Interviewer: The target is a family 2 glycosyl transferase from Betaproteobacteria, possibly just one domain of it, and the binder is a 68-residue minibinder.

Target sequence: MNLAAARATRDYVVYMNDDMYCCPGWDAALVRRIEQMPTDLFMLSGTMVEPVDTRNPCVVVSNFGRDAEQFDAAGLVAATPRLARADWLGSTWPPTLVHRDWWNRIGGYSSELSPGMSSDNDFSMKFWDAGCRIFLGVGDSLVYHFQQKSTGKIVKNDGRRQFLNKWGMTQATFDRYYLHRGEPAGSRIALDTPAVDGRLKRALLRSRIKRAFS

Starting design: MFENFQFVKTIKLPEIDNKKREEVKRKVRERGIPDDQFLVNFSLDKSGEIVLKISLLKDIDPELVKDI

Folding the sequences together gives this model.
């Protein structure tokens, strides 16, 4: 991390998983976005580079190996300048950057949902509930995520059910209608509480029904 | 991204209050400013107290919202 990044991160927390490789410039890209924020209440994410296309609109698909033994680090480093993409909405996963004072005030990740993917969504929902409306994926903050074959047995996902019970809506409803996850960040990056129109009203009803039978 | 926005004012709050944020947004809209031309965000002041910050696009007259 360069000197400017070190000074910027004194006030910020970066949460990161162990299974990621940080590409050159990942931290500077985050610092540049911090400097542009109109408030200290925001959430930034890096952008994952993943070897296998899972139709995730938030990632860059490019294969540099699926585990540490096959990993082509030199190839990834050389490719980094051309892998950058446009910023995207609805940042919900590591590497996650938030202001330290807001992290402390909100209480970080919830222990009842950890470990699991639902802990990322719960953390974003805690920030949303505290009034955060800027959730930005930083398209030139790149981290490689290995997607190892054994991941399919890691998650018996009671976390989705716990999220639904805690918040009264599914993770998918939150992601789609509140966060607009994966949509390009256009001229308007700050999100709003969505209008409860026919589509959202139906999604919320389905969530309530699902919660009642869980 | 946000470089086209100017900070205008803060409103002190005793706690996070999303209804107050929506009320302030409604008041800004009533001044004829569409949603893509203003921001209303929670922030912490120097003392760590919660404020709402109002920002407008730089070419909008900040006097339009000074009474909010």
């Amino acid at each position: 991390m360069n000197l400017a990044a070190a000074r910027a991160t004194r006030d910020y927390v970066v949460y990161m998983n162990d299974d990621m490789y940080c590409c050159p410039g990942w931290d500077a890209a985050l610092v540049r976005r911090i400097e542009q924020m109109p408030t200290d209440l925001f959430m930034l994410s890096g952008t994952m580079v993943e070897p296998v296309d899972t139709r995730n609109p938030c990632v860059v698909v490019s294969n540099f190996g699926r585990d540490a033994e096959q990993f082509d680090a030199a190839g990834l480093v050389a490719a980094t300048p051309r892998l950058a993409r446009a910023d995207w909405l609805g940042s919900t996963w590591p590497p996650t950057l938030v202001h330290r004072d807001w992290w402390n005030r909100i209480g970080g990740y919830s222990s009842e949902l950890s470990p699991g993917m639902s802990s990322d969504n719960d953390f974003s929902m805690k920030f949303w509930d505290a009034g955060c409306r800027i959730f930005l994926g930083v398209g030139d903050s790149l981290v490689y995520h290995f997607q190892q074959k054994s991941t399919g047995k890691i998650v018996k996902n009671d976390g989705r059910r716990q999220f639904l019970n805690k918040w009264g809506m599914t993770q998918a409803t939150f992601d789609r209608y509140y966060l607009h996850r994966g949509e390009p960040a256009g001229s308007r990056i700050a999100l709003d509480t969505p209008a409860v129109d026919g589509r959202l009203k139906r999604a919320l009803l389905r969530s309530r029904i699902k919660r009642a039978f869980s | 991204m946000f470089e086209n926005f100017q900070f205008v004012k803060t409103i002190k709050l005793p706690e996070i209050d999303n209804k107050k944020r929506e009320e302030v947004k409604r008041k800004v809209r009533e001044r004829g400013i569409p949603d893509d031309q203003f921001l209303v965000n929670f922030s912490l002041d120097k003392s760590g107290e919660i404020v709402l910050k109002i920002s407008l696009l730089k070419d909008i007259d900040p006097e339009l919202v000074k009474d909010i």

How does this design sit on the target?

Designer: All structures and binding changes here are computed, not measured, and reflect how a model judges each predicted interface. The binder's second strand runs along the target loop from Pro38 to Asp40, with backbone hydrogen bonds from binder residues Phe42 and Leu44. Its Met1 and Phe2 cover a greasy patch around the target's Met37 and Ile189, its Ile16 and Leu44 meet the target's Trp102, and its first helix faces the target's Arg133 and Asp192. This is our reference until a design improves on it.

Interviewer: What happens with tryptophan in place of the binder's Ile16?

Designer: Computed binding goes down sharply. Ile16 sits in a loop against the target's Trp102 and Ala130, and with tryptophan the model finds no reliable placement for the binder. The large ring may not fit there.

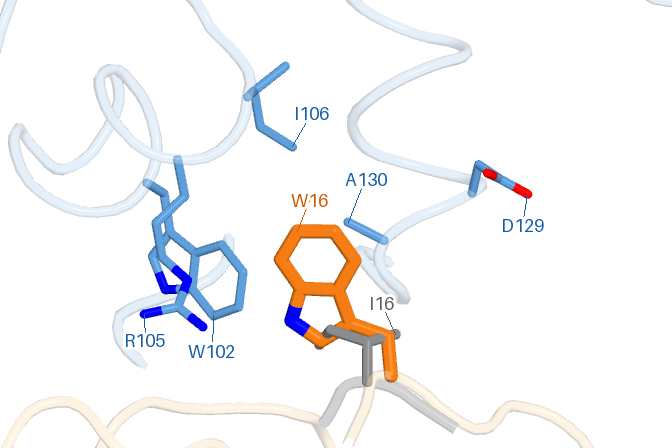
Tryptophan in place of Ile16 near target Trp102 and Ala130, with the old side chain gray, the new one orange and target residues blue. The close-ups each come from a single predicted structure, whose polar contacts are dashed; the text follows the consensus of the predictions, so the two can differ.

Interviewer: And leucine in place of the binder's Ile50?

Designer: The calculation strongly disfavors it. Ile50, on the third strand, rests against the target's Arg105, whereas the variant has no dependable pose. Leucine is equally large, so shape may matter, or isoleucine's greater preference for strands.

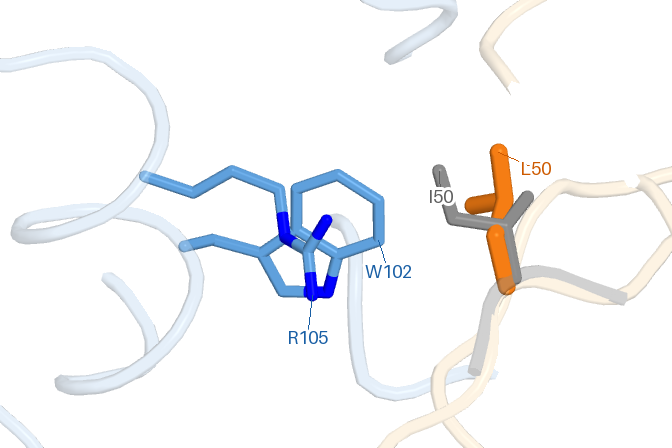
Leucine in place of Ile50, laid onto the reference pose, near target Trp102 and Arg105.

Interviewer: What about histidine in place of both Phe2 and Arg21, with leucine in place of Phe42?

Designer: The modelled interface deteriorates badly, and the docking becomes uncertain. In the reference, Phe2 fills the greasy patch, Arg21 forms a salt bridge with the target's Asp192, and Phe42 touches its Gly131. Any of these could be the costly loss.

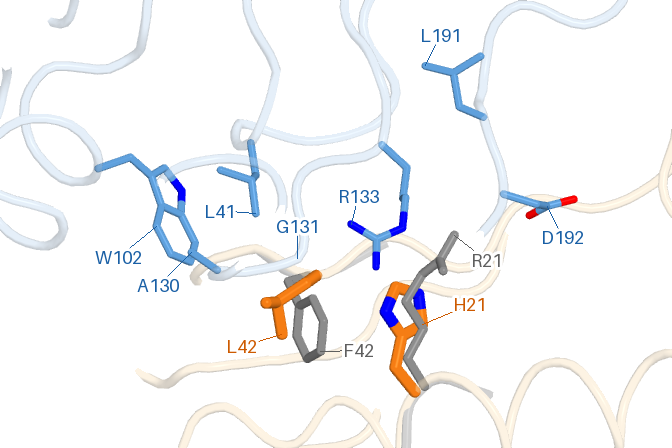
Leucine in place of Phe42 and histidine in place of Arg21, laid onto the reference pose, near target Gly131, Arg133 and Asp192.

Interviewer: Suppose the binder has glycine in place of Asp36, serine in place of Asn41 and valine in place of Leu44.

Designer: It is predicted to bind far more weakly, with no settled pose. Asp36 only grazes the target's Arg188, while Asn41 and Leu44 lie against its Thr39 and Trp102. Shortening both strand side chains may thin the packing, though their effects can't be separated.

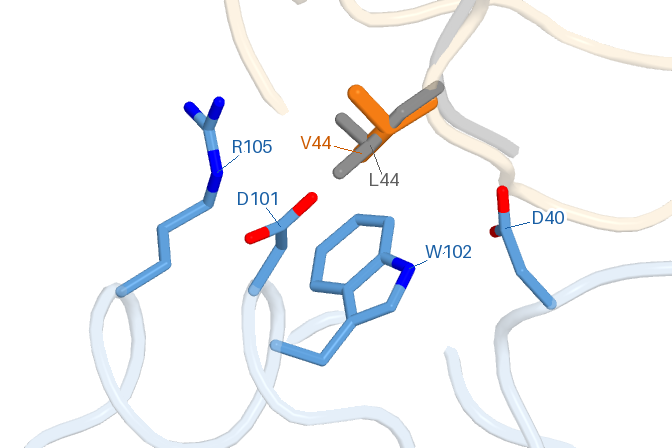
Valine in place of Leu44, laid onto the reference pose, near target Asp40 and Trp102.

Interviewer: How about threonine in place of Arg21, proline in place of Glu22 and leucine in place of Phe42?

Designer: Computed binding falls steeply, and no trustworthy complex emerges. Glu22 hardly reaches the target's Thr193, but proline could disrupt the binder's first helix. The design also gives up Arg21's salt bridge and Phe42's ring, so the cause is unclear.

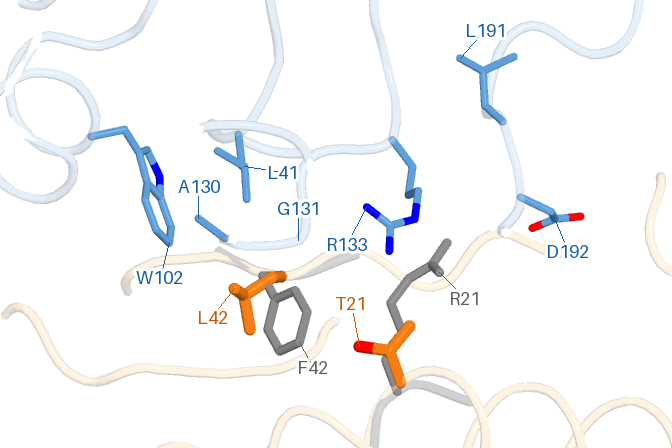
Leucine in place of Phe42 and threonine in place of Arg21, laid onto the reference pose, near target Gly131 and Arg133.

Interviewer: And glutamate in place of Arg21, leucine in place of Asp35 and aspartate in place of Asn41?

Designer: This is heavily disfavored by the calculation, which cannot place the binder with confidence. On paper it relieves like-charge pairings, Arg21 with the target's Arg133 and Asp35 with its Asp192. But the new glutamate could itself repel Asp192, and aspartate adds charge where Asn41 meets the target's Thr39.

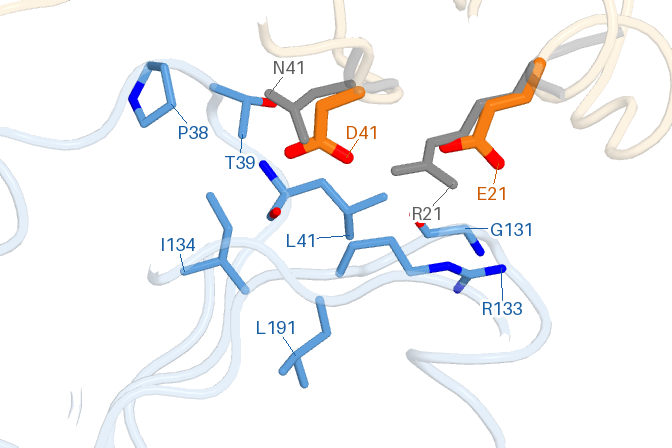
Aspartate in place of Asn41 and glutamate in place of Arg21, laid onto the reference pose, near target Thr39 and Arg133.

Interviewer: What of valine in place of Ile16, serine in place of Asp35 and alanine in place of Ser43?

Designer: The modelled interface gets much worse, leaving the pose undetermined. Valine offers the target's Trp102 less surface, and alanine cannot make Ser43's side-chain hydrogen bond to the target's Asp40. Those losses may outweigh removing Asp35's charge.

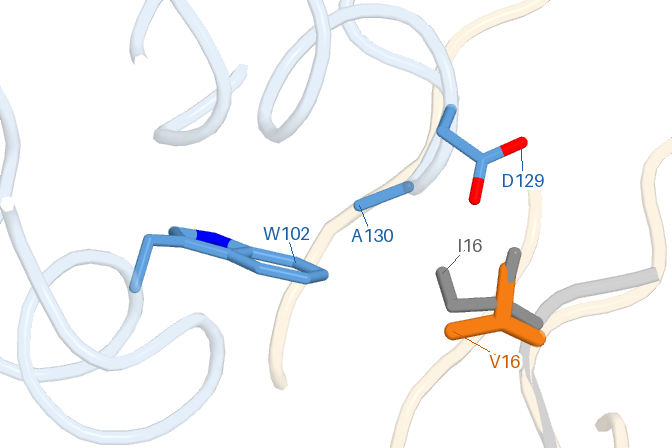
Valine in place of Ile16, laid onto the reference pose, near target Trp102 and Ala130.

Interviewer: What does proline in place of Phe42 do?

Designer: Computed binding goes up, and this becomes the reference. Proline keeps the backbone hydrogen bond to the target's Thr39, which its carbonyl can still accept, and touches the target's Leu41 and Trp102 as well as Gly131. The compact ring seems to nestle better. Elsewhere, the binder's Glu22 gains a salt bridge with Arg133, while its Arg21 loses the one with Asp192 and its Asn18 loses a hydrogen bond to the target's Asp129.

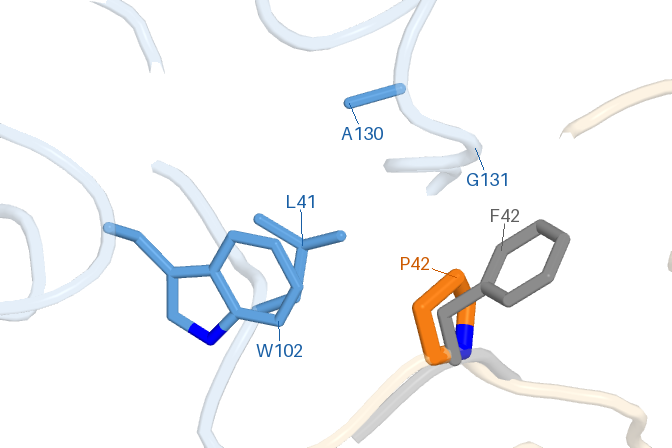
Proline in place of Phe42, near target Leu41, Trp102 and Gly131.

Interviewer: On that reference, what about glutamate in place of Ser47?

Designer: Computed binding is essentially unchanged, so the reference stays. Neither side chain makes lasting contact with the target from this binder loop, which probably explains the indifference.

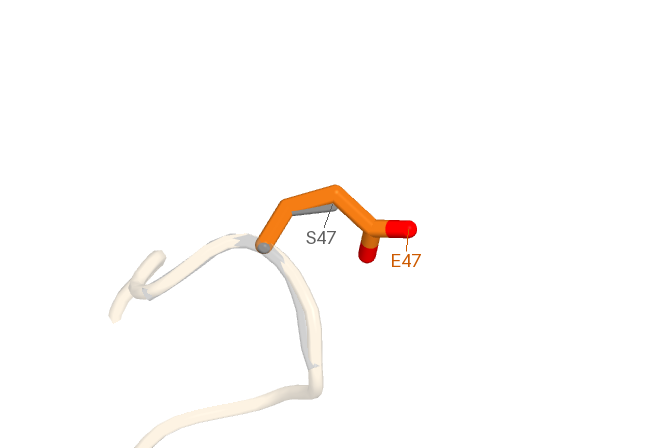
Glutamate in place of Ser47, with no target residue close enough to draw.

Interviewer: And leucine in place of Asn18, lysine in place of Arg21 and phenylalanine in place of Glu22?

Designer: The design is predicted to bind much more weakly, with no convincing pose. All these helix positions lie near the target's Arg133. Phenylalanine cannot reproduce Glu22's salt bridge to it or its hydrogen bond to the target's Thr193, though the other mutations may contribute.

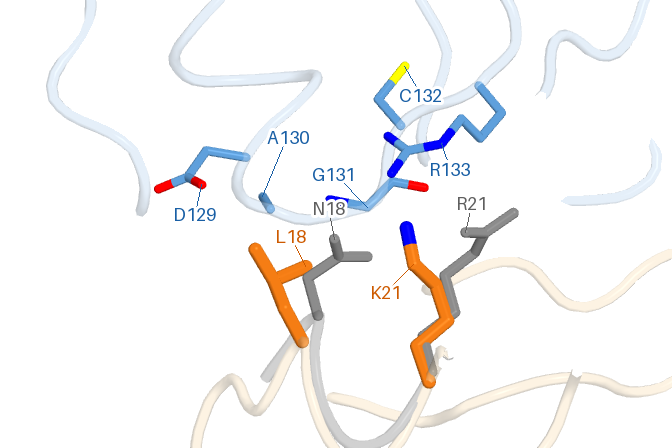
Lysine in place of Arg21 and leucine in place of Asn18, laid onto the reference pose, near target Asp129 and Arg133.

Interviewer: What about serine in place of Phe2?

Designer: Computed binding drops a long way. Phe2 nestles among the target's Met37, Pro38, Ile134 and Ile189, whereas serine only hydrogen bonds to the backbone of its Gln36. The binder's Met1 also loses much of its packing, suggesting that the ring anchors this whole end.

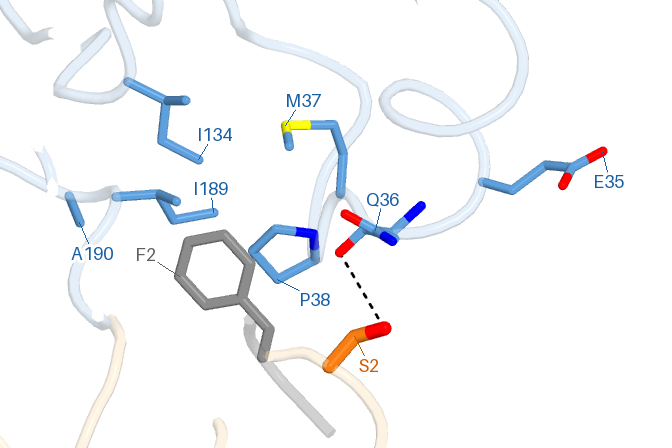
Serine in place of Phe2, near target Gln36, Met37, Pro38, Ile134 and Ile189.

Interviewer: Take glutamine in place of Glu22, alanine in place of Asp36 and tyrosine in place of Ser43.

Designer: The calculation disfavors that by a wide margin and offers no firm placement. Glutamine lacks the charge that pairs with the target's Arg133, alanine shortens a side chain lying against its Arg188, and tyrosine may crowd its Asp40. No single mutation can be blamed.

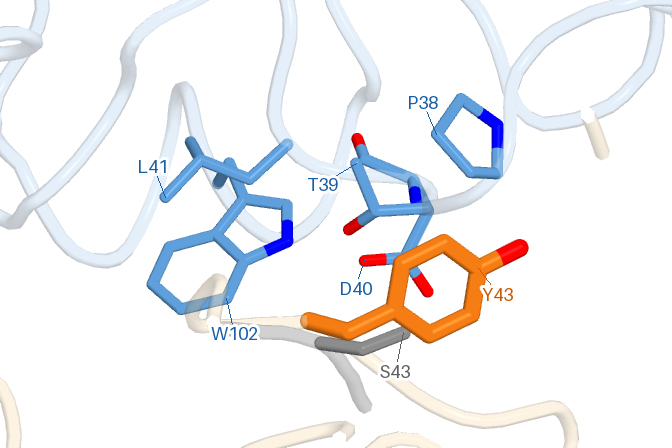
Tyrosine in place of Ser43, laid onto the reference pose, near target Thr39 and Asp40.

Interviewer: How does the binder fare with threonine in place of Asn18, serine in place of Asp35 and leucine in place of Asn41?

Designer: The modelled interface deteriorates greatly, and the binder docks differently. Position 41 leaves the target's Thr39 for its Met16, Cys22 and Trp26. Threonine brushes the target's Asp18, and serine finds no steady partner. These contacts don't explain why the binder moves.

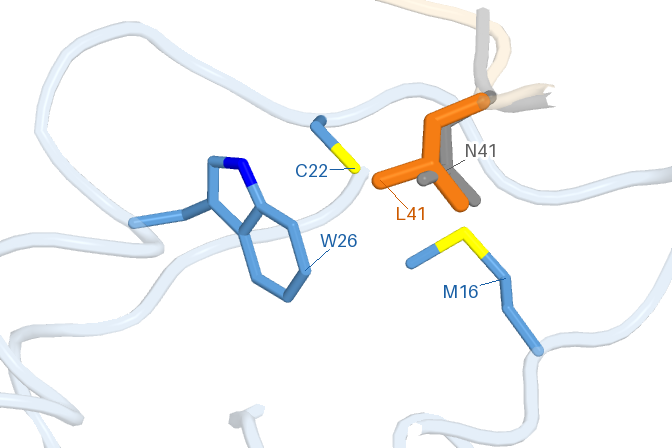
Leucine in place of Asn41, with the old binder laid onto the new pose, near target Met16, Cys22 and Trp26.

Interviewer: And asparagine in place of the binder's Pro42?

Designer: It is predicted to bind more weakly. Asparagine keeps the hydrogen bond to the target's Thr39 and adds one to the backbone of its Ala130, but gives up proline's packing with the target's Leu41, Trp102 and Gly131. Glu22's salt bridge goes too. A snug nonpolar fit seems worth more here than the extra hydrogen bond.

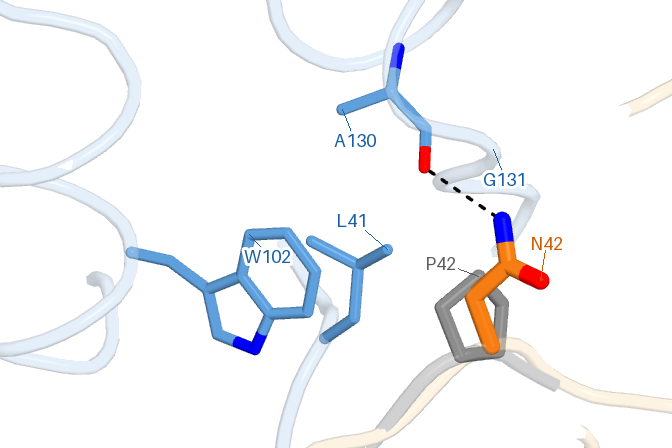
Asparagine in place of Pro42, near target Leu41, Trp102, Ala130 and Gly131.

Interviewer: What about phenylalanine in place of Met1, proline in place of Ile16 and serine in place of Asp36?

Designer: Computed binding goes down. Phenylalanine reaches the target's Ser187 but loses its Met37, proline keeps its Ala130 but loses Trp102, and serine only skims its Arg188. The combined loss of packing may be responsible.

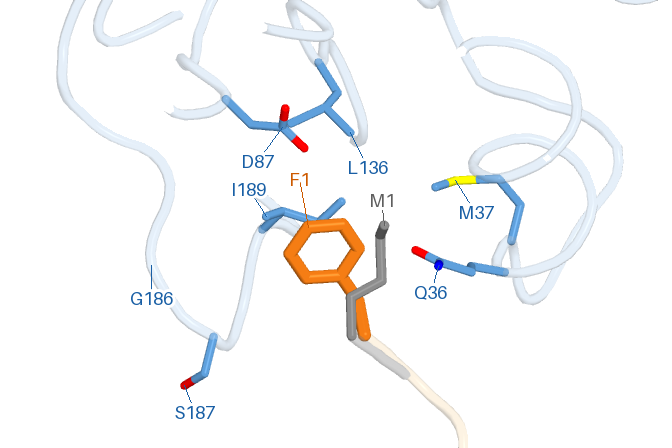
Phenylalanine in place of Met1, near target Met37, Leu136, Ser187 and Ile189.

Interviewer: And threonine in place of Asn18, methionine in place of Arg21 and leucine in place of Asn41?

Designer: The modelled interface improves, making this the new reference. Methionine keeps Arg21's contacts with the target's Gly131 and Arg133 without the like charge, although the binder's Lys25 now sits near Arg133. Leucine touches that arginine as well as the target's Thr39, while threonine's contacts stay light. The same threonine and leucine appear in the design that docks elsewhere, so their effect depends on whether methionine at 21 or serine at 35 accompanies them.

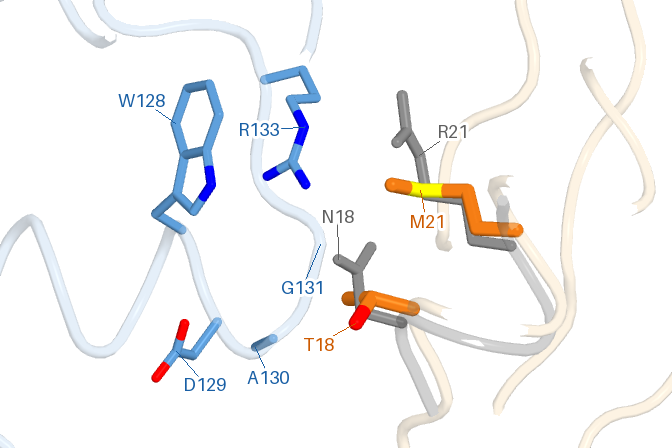
Threonine in place of Asn18 and methionine in place of Arg21, near target Asp129, Gly131 and Arg133.

Interviewer: What does tryptophan in place of the binder's Asp35 do?

Designer: Computed binding holds about level, and the reference stays. Tryptophan keeps a backbone hydrogen bond to the target's Arg188 and lies against that residue and Asp192. One charge repulsion disappears, but the binder's Glu22 now comes near Asp192, perhaps offsetting the gain.

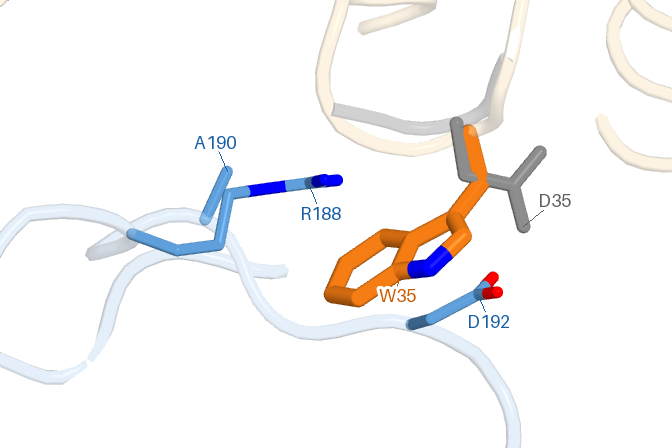
Tryptophan in place of Asp35, near target Arg188 and Asp192.

Interviewer: And glutamine in place of Met1, isoleucine in place of Glu22 and glutamate in place of Lys53?

Designer: The design is predicted to bind far more weakly, and in a different pose. Glutamine makes no steady contact, isoleucine meets the target's Asp18, and glutamate pairs with its Arg100. Losing Met1's packing and the hydrogen bonds to the target's Thr193 and Pro38 may together unseat the binder.

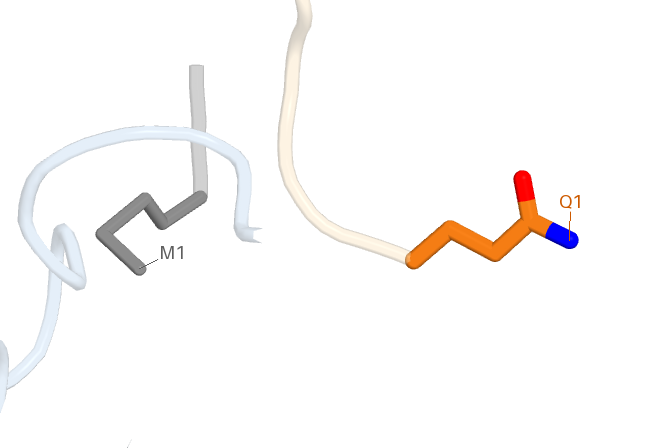
Glutamine in place of Met1, with the old binder laid onto the new pose and no target residue close enough to draw.

Interviewer: Which design is best overall?

Designer: The one with threonine in place of Asn18, methionine in place of Arg21, leucine in place of Asn41 and proline in place of Phe42. Its modelled interface is confident and far better than the starting one.

Final design: MFENFQFVKTIKLPEIDTKKMEEVKRKVRERGIPDDQFLVLPSLDKSGEIVLKISLLKDIDPELVKDI

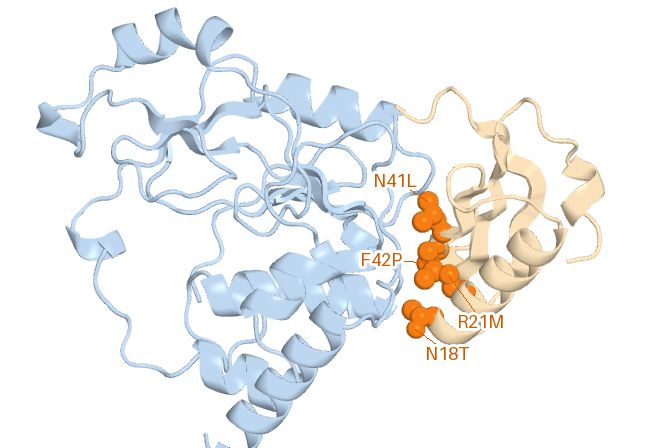
The final complex, target pale blue and binder pale orange, with side chains that differ from the start as orange spheres.

Interviewer: So what does this target want from a binder?

Designer: The predictions favor a strand hydrogen bonded along the target's Thr39 and Asp40, with proline at binder position 42 and small, polar Ser43 beside it. They favor nonpolar cover on either side: the binder's Met1 and especially Phe2 around the target's Met37 and Ile189, and its Ile16, Leu44 and Ile50 around the target's Trp102. Against the target's Arg133, the binder's uncharged Met21 and Leu41 are favored, though only shown together with Thr18. Glu22 looks worth keeping, while binder positions 35 and 47 tolerate at least some change. The calculations argue against small or polar side chains at binder position 2, asparagine at 42, tryptophan at 16 and even leucine at 50.